# Side-chain changes in an antibody Fv against acylphosphatase

The target was acylphosphatase from Halobacteroidaceae.

Target sequence: MSTTSAIKAVVKGRVQGVGYRAFTHQKATKLGLRGYVRSSDGNEVEVIAEGEKESLEELVDLLETGPTRAEINEVKWEWIDATDDYIRFAIKY

Starting Fv, with its heavy chain (HC) and light chain (LC) each numbered sequentially: VH: QVQLVQSGAEVKKPGASVKVSCKAFGYTFTRYFMHWVRQAPGQGLEWVGWIYPSDGMTNYAQKFQGRVTMTRDTSISTAYMELSRLRSDDTAVYYCARQDGPTGALDIWGQGTMVTVSS VL: DIQMTQSPSSVSASVGDRVTIACRASESIITKVNWYQQRPGKAPQLLIYAASNLQSGVPSRFSGSGSGTDFTLTINSLQPEDFATYYCQQLQGRPATFGGGTKLEIK

This is the structural model for those sequences.
């Protein structure tokens, strides 16, 4: 039985050009999570993260906070099945 | 058995500084944002800011920017709020409160620290 | 900044009454509204999170509802221990903001 959990999150707001992806990468890596963050739609950010459930819950709080210059309107997130396919947390461009 | 215990009441003169402590018990201190909220006598709740104890990241209400500093010592699970250049209208009870990840709300509050600023 | 406007500022009611307290956000905040109870001389306590979910240990006579800009807290069959001040809060935007409070007094 896998102890790995996973989430998918979509972040809406002023989240481009404010260091949001770098912020997410730094926090997710420190939490020991794997997956990626990328821009989508030009004004959204997508996050896929896998790891310990409590660390993922902590990441969601961080995503709702963002870096100082960000303006977060909404974080939609859900539990998804873990793939165990990621070896690190990456920024996708 | 989760609780937050704050330092005792303070009496200060205008222009001084105060540092309030908040010690966490019964949970992993570094996993949860810690908020500071104040309440002047007979008034409502006013958000001061938060700290993320894992790395010390902070966010302050603009009203307090430049006068408040939030820090922590993870080895003793303690958060601190320091407010400088005190004025009489800083007289308030100062609360620390934990942000719960699952609920997204301030689920555990300290008992409050009364700070009185008078000449 | 998202402003939270709470009404009424005070209400006088009797044990057994139903009381409804309103909170309006200056912009849509979906469901990130929390409700707190504060008894005199005590720290606030969480009652309702995400607009409508009861915190563990909170009596079922409390309920919350709303979305977007309009949120309510309802207390059915008021009890003596419910006489307190109630605050709404949004934690979705920055800075986090509280409503001005509603003081519930015994008639």
């Amino acid at each position: 039985m896998s102890t790995t959990s996973a989430i998918k999150a979509v972040v809406k707001g002023r989240v481009q050009g404010v260091g949001y992806r770098a912020f997410t990468h730094q926090k997710a890596t420190k939490l020991g999570l794997r997956g990626y963050v990328r821009s989508s739609d030009g004004n959204e950010v997508e996050v896929i993260a896998e790891g310990e459930k409590e660390s993922l819950e902590e990441l969601v709080d961080l995503l709702e906070t963002g870096p100082t210059r960000a303006e977060i309107n909404e974080v939609k997130w859900e539990w998804i099945d873990a793939t165990d396919d990621y070896i690190r947390f990456a920024i996708k461009y | 058995q989760v609780q937050l215990v704050q330092s005792g009441a303070e009496v200060k003169k205008p222009g001084a500084s105060v540092k309030v402590s908040c010690k966490a018990f019964g949970y992993t201190f570094t996993r949860y944002f810690m908020h500071w909220v104040r309440q002047a006598p007979g008034q409502g709740l006013e958000w001061v800011g938060w700290i993320y104890p894992s790395d010390g990241m902070t966010n302050y209400a603009q009203k307090f920017q430049g006068r408040v500093t939030m820090t922590r010592d993870t080895s003793i699970s303690t958060a601190y709020m320091e407010l400088s250049r005190l004025r009489s209208d800083d007289t308030a009870v100062y609360y620390c409160a934990r942000q719960d990840g699952p609920t997204g709300a301030l689920d555990i509050w300290g008992q409050g620290t009364m700070v009185t600023v008078s000449s | 900044d998202i402003q939270m406007t709470q009404s009424p500022s005070s209400v006088s009611a009797s044990v057994g009454d139903r009381v409804t307290i309103a909170c309006r956000a200056s912009e849509s905040i979906i469901t990130k509204v929390n409700w707190y109870q504060q008894r005199p001389g005590k720290a606030p306590q969480l009652l309702i999170y995400a607009a409508s979910n009861l915190q563990s240990g909170v009596p079922s006579r409390f309920s919350g509802s709303g979305s977007g800009t309009d949120f309510t807290l309802t207390i059915n069959s008021l009890q003596p221990e419910d006489f307190a001040t109630y605050y709404c809060q949004q934690l979705q935007g920055r800075p986090a903001t509280f409503g001005g409070g509603t003081k519930l007094e015994i008639k």

All structures and binding outcomes here were computed, and none was measured.

## The light-chain loops

In step 1, LC Q92->Y made predicted binding fall sharply. The glutamine, in CDR-L3, had formed a hydrogen bond to the backbone of target N73. The variant could not be placed reliably, so a poor fit for the bulky ring was only a possible cause. The starting design remained the running best.

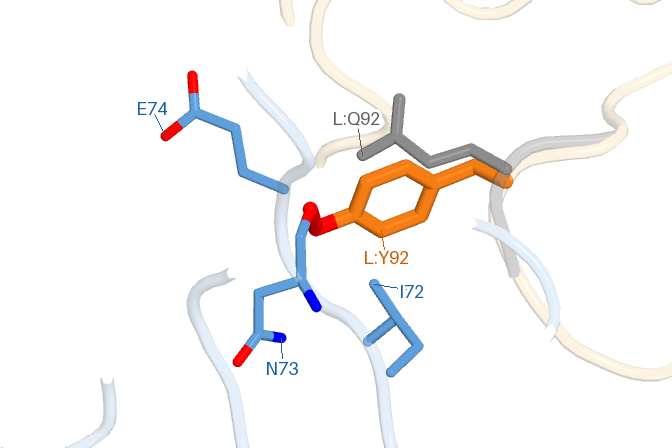
LC Q92->Y beside target I72, N73 and E74, with the old side chain gray, the new one orange and target residues blue. Dashes in these pictures mark polar contacts in a single prediction; some don't hold up in repeat predictions, and the text doesn't count them.

As for LC Q92->L in step 2, the Fv was predicted to bind worse, and the change was dropped. A leucine side chain cannot hydrogen-bond to the backbone of target N73. That may have been the cost, although the modelled complex was too uncertain to confirm it.

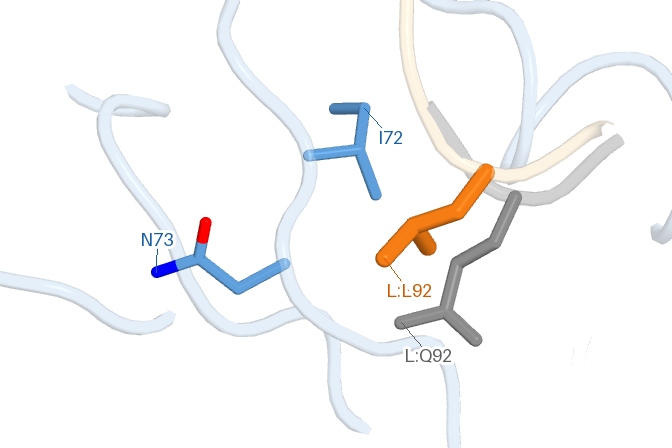
LC Q92->L beside target I72 and N73.

Step 3 indicated that LC K32->H would probably compromise binding severely. This CDR-L1 lysine had formed a salt bridge with target E64. Histidine is shorter and mostly uncharged at neutral pH, so it presumably could not maintain the pairing. No dependable structure emerged, and lysine stayed.

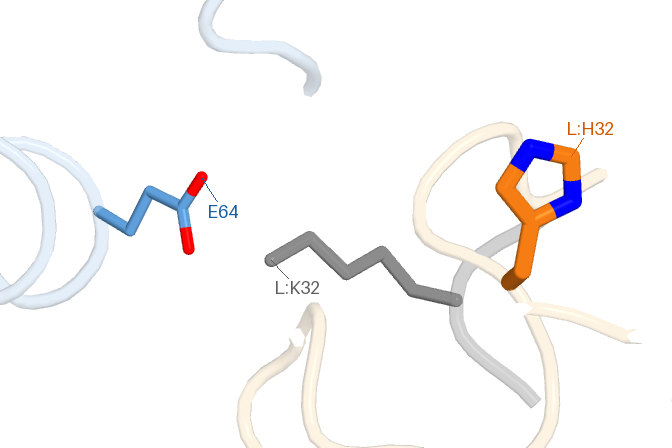
LC K32->H, laid onto the earlier design's pose, beside target E64.

## CDR-H1 and CDR-H2 at the target's helices

The computed verdict on HC R31->E, step 4, was greatly reduced binding. In CDR-H1, the arginine had made salt bridges with target E52 and E58 and rested against E54 and E58. The variant's placement was uncertain, but another negative charge among these glutamates would likely be repelled. Arginine was kept.

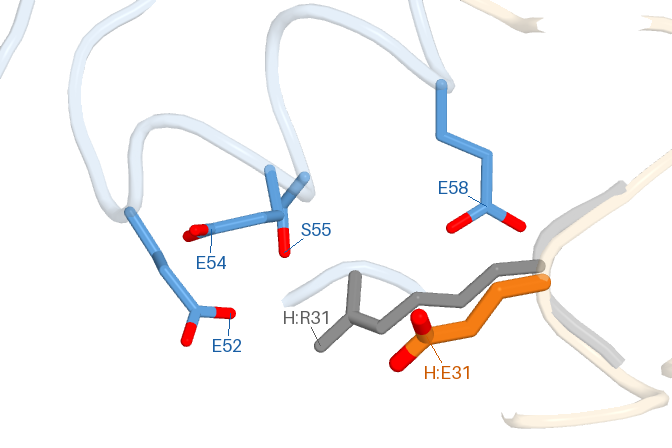
HC R31->E, laid onto the earlier design's pose, with target E52, E54, S55 and E58.

In step 5, HC S54->D was modelled as a strongly affinity-reducing change and was discarded. The CDR-H2 serine had only grazed target K30. An aspartate near a lysine might suggest a salt bridge, but no trustworthy complex was obtained, and the known contacts did not explain the loss.

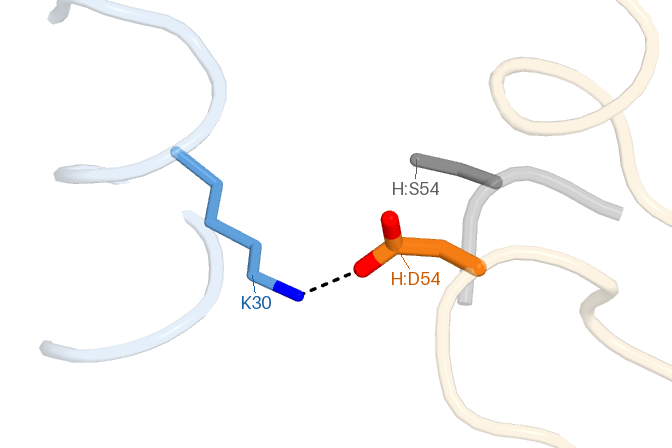
HC S54->D beside target K30.

## CDR-L3 at a target loop

With LC R94->T in step 6, predicted binding went far down. The arginine had lain against target T65 and hydrogen-bonded to the backbone of T65, G66 and P67. Arginine carries several donors at the end of a long side chain, and threonine probably lacked the reach to replace them, though its position was unresolved. The running best kept arginine.

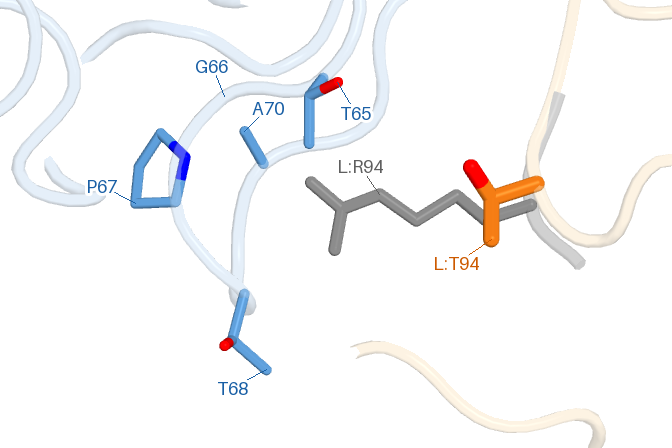
LC R94->T with target T65, G66, P67, T68 and A70.

## CDR-H3 near target E57

As for HC P102->H, step 7, the Fv ended up with much weaker predicted binding, so proline stayed. It had made only a glancing contact with target E57, too little to explain the result, and the variant had no reliable placement. Proline's restricted backbone may have shaped the loop, or histidine may have been too large.

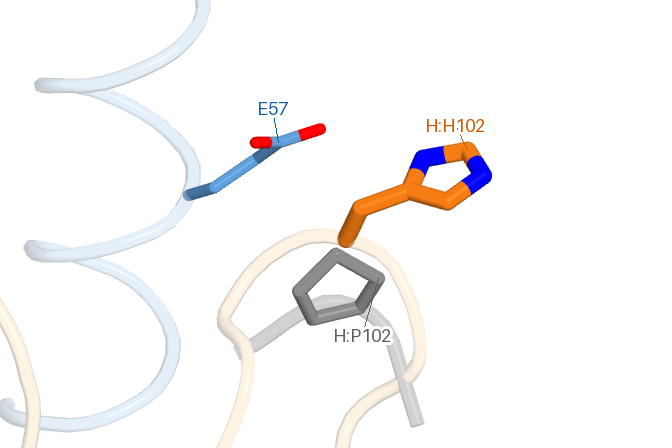
HC P102->H beside target E57.

Step 8 indicated that HC G101->A would probably improve binding greatly. The glycine had scarcely reached target D61, whereas alanine packed against target E57. Its neighbour HC P102 also gained packing against target V60 and W77. Alanine adds a methyl group and narrows the backbone's options, so it may have settled the loop against the target. This variant became the running best.

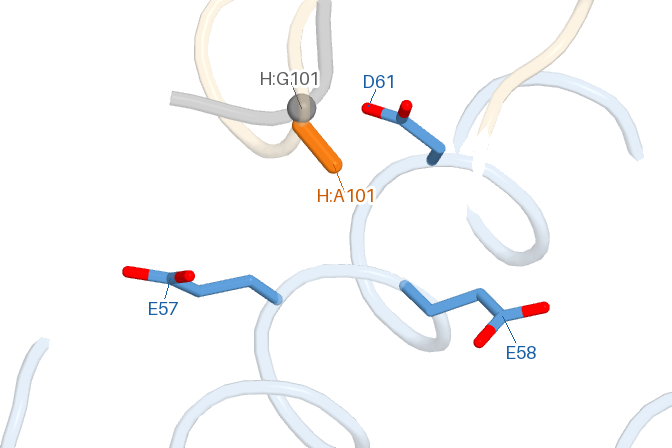
HC G101->A with target E57, E58 and D61.

## The CDR-H2 tyrosine

The verdict on HC Y52->L in step 9 was a large predicted loss of binding. Tyrosine had hydrogen-bonded to target E58 and pressed against E58 and L62. Leucine remained hydrophobic but offered neither the hydroxyl nor the flat ring. It gave no dependable structure and was set aside.

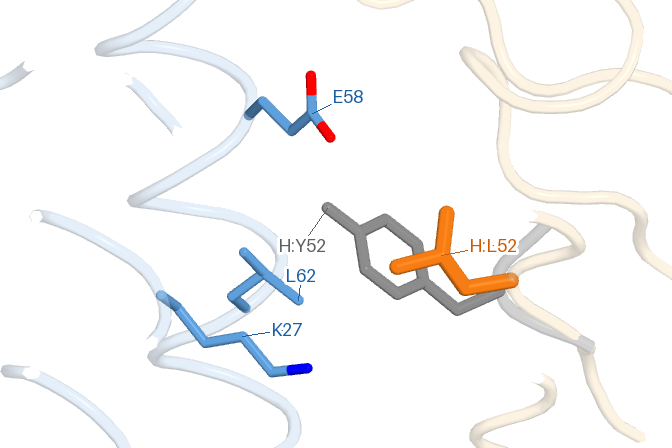
HC Y52->L with target K27, E58 and L62.

In step 10, HC Y52->D was computed to reduce affinity sharply and was also dropped. Its contacts could not be assigned. Aspartate plausibly gave up the packing against target L62 while bringing a negative charge near target E58.

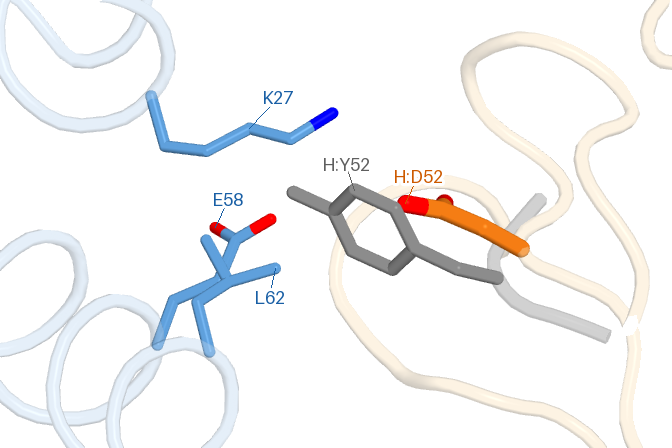
HC Y52->D, laid onto the earlier design's pose, with target K27, E58 and L62.

With HC Y52->T in step 11, predicted binding fell steeply, again without a reliable structure. Threonine has a hydroxyl, but probably held it too close to the backbone to reach target E58. Together, the three replacements suggested that this site needed tyrosine's combination of length, packing surface and hydrogen bonding. Tyrosine stayed.

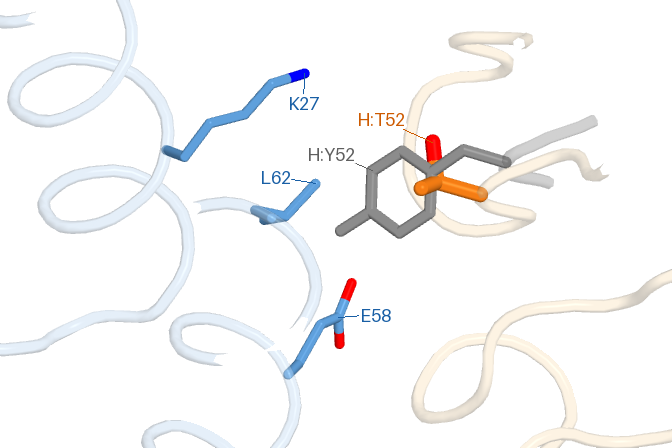
HC Y52->T with target K27, E58 and L62.

## CDR-H3 near target D61

As for HC G104->R in step 12, the Fv was predicted to bind better. Glycine had only brushed target D61. Arginine formed a salt bridge with that aspartate, hydrogen-bonded to its backbone and to target T65, and lay against target E64. Elsewhere, HC A101 gained packing against target D61, and LC K32 gained a hydrogen bond to the backbone of target N73. A long, positive side chain appeared to suit this acidic helix, and the change joined HC G101->A in the running best.

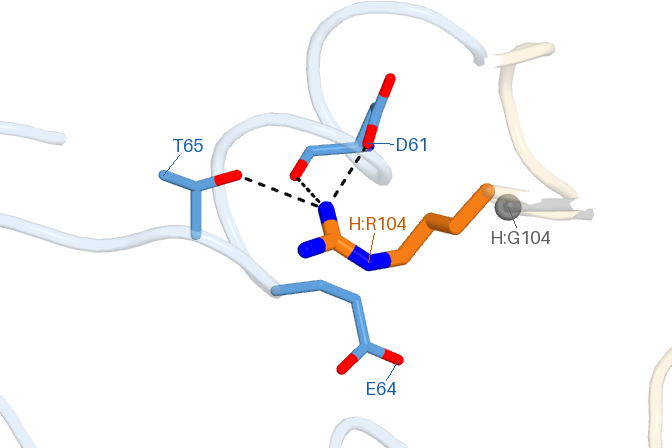
HC G104->R with target D61, E64 and T65.

## CDR-L3 at a target strand

Step 13 indicated that LC Q92->L, made on this running best, would probably improve binding, and it was carried forward. By then the glutamine no longer hydrogen-bonded to target N73 and only skimmed I72 and N73, as did the leucine. LC R94 gained packing against target P67 and T68 but lost its hydrogen bond to the T65 backbone, while LC K32 lost its bond to the target N73 backbone.

These exchanges did not clearly explain the gain. The same change had lowered predicted binding in step 2, perhaps because glutamine then had a hydrogen bond to lose. Its effect thus depended on the rest of the design.

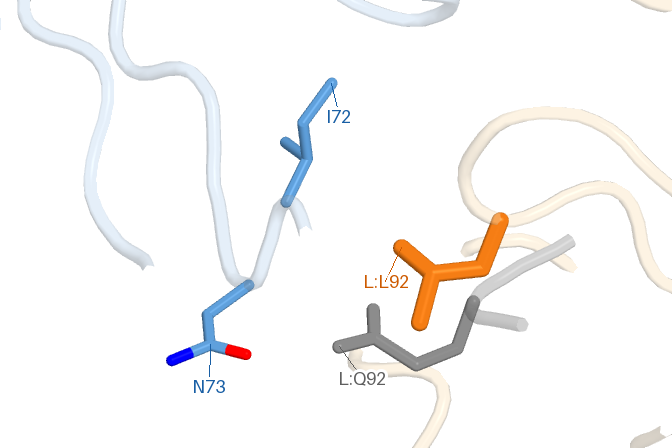
LC Q92->L next to target I72 and N73.

The computed verdict on LC L92->I, step 14, was roughly unchanged binding. Isoleucine packed against target N73, which leucine had hardly met, but the closer contact brought no evident benefit. These similarly sized aliphatic residues seemed interchangeable here, and the running best kept leucine.

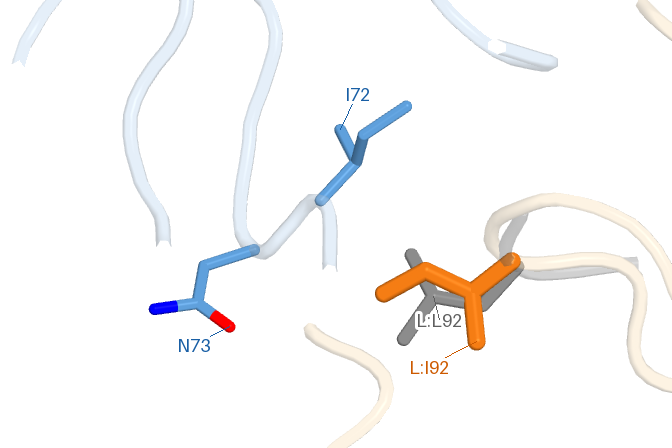
LC L92->I beside target I72 and N73.

## CDR-H2 near target K30

In step 15, HC S54->G was predicted to be a strongly affinity-reducing change. The serine's backbone now hydrogen-bonded to target K30, and glycine preserved that bond. The losses lay elsewhere: HC R31 gave up its salt bridge with target E58, and LC R94 its packing against target P67 and T68. Added flexibility may have altered how the Fv sat. Since aspartate had also fared poorly, serine, small and neutral but less flexible than glycine, seemed to suit the loop and was retained.

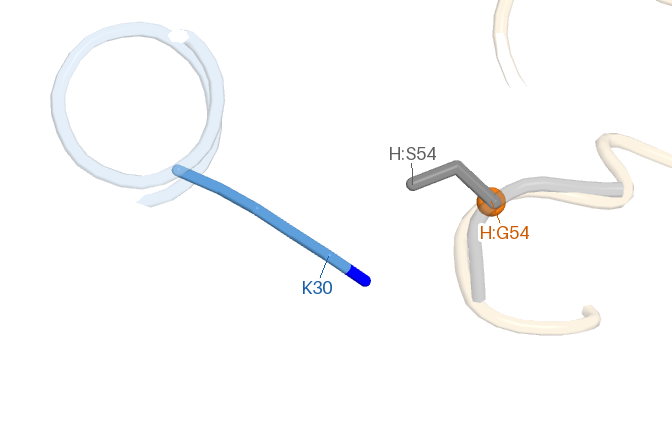
HC S54->G beside target K30.

## CDR-L3 near target T65

With LC R94->N in step 16, predicted binding went down. Arginine had lain along target T65, P67 and T68 and hydrogen-bonded to the G66 backbone, while asparagine made only marginal contact with T65. As with threonine, a shorter polar side chain apparently could not span the distance. The change was not kept.

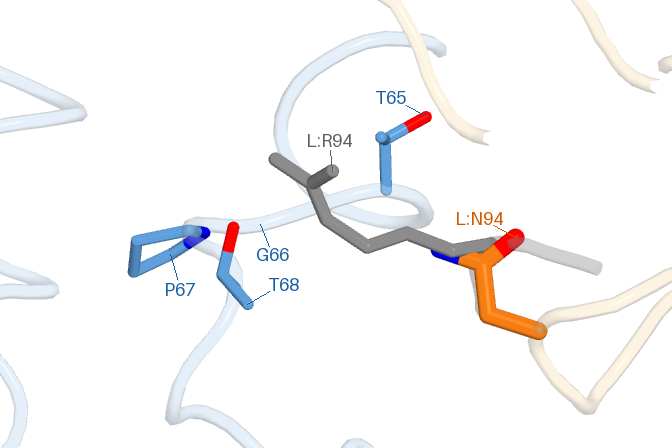
LC R94->N with target T65, G66, P67 and T68.

## The whole interface

The best design overall was that of step 13, carrying HC G101->A + HC G104->R + LC Q92->L. It was predicted to bind far better than the start, and its interface was modelled with confidence.

Final sequence: VH: QVQLVQSGAEVKKPGASVKVSCKAFGYTFTRYFMHWVRQAPGQGLEWVGWIYPSDGMTNYAQKFQGRVTMTRDTSISTAYMELSRLRSDDTAVYYCARQDAPTRALDIWGQGTMVTVSS VL: DIQMTQSPSSVSASVGDRVTIACRASESIITKVNWYQQRPGKAPQLLIYAASNLQSGVPSRFSGSGSGTDFTLTINSLQPEDFATYYCQQLLGRPATFGGGTKLEIK

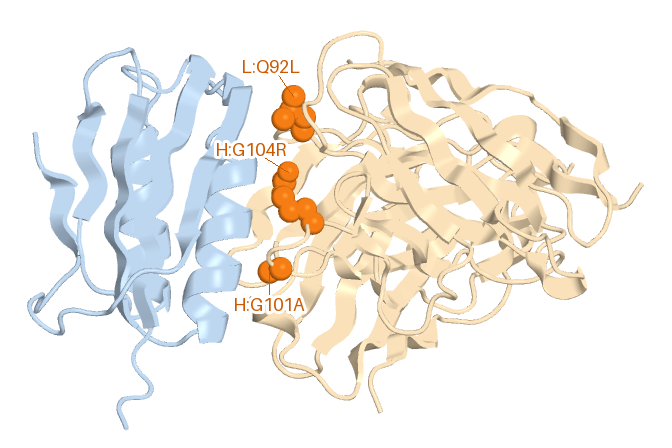
The final complex, with the target pale blue, the binder pale orange and side chains that differ from the start as orange spheres.

The predictions favored long, positive side chains facing the target's acidic residues: HC R31 at E52 and E58, HC R104 at D61, and LC K32 at E64. They also favored the reach of LC R94 along target T65 to T68, and the ring and hydroxyl of HC Y52 at target E58 and L62. HC F33, W50 and M57 and LC I30 supplied further packing, and HC D55 paired with target K27, but these positions were never varied.

In the heavy-chain loops, the predictions preferred the compact residues S54, A101 and P102. At LC position 92 they favored leucine or isoleucine, though leucine helped only once the CDR-H3 changes were present. They disfavored shortening or reversing the positive side chains, replacing HC Y52 with smaller residues, putting aspartate or glycine at HC 54, and introducing histidine at HC 102 or, in the starting design, tyrosine at LC 92.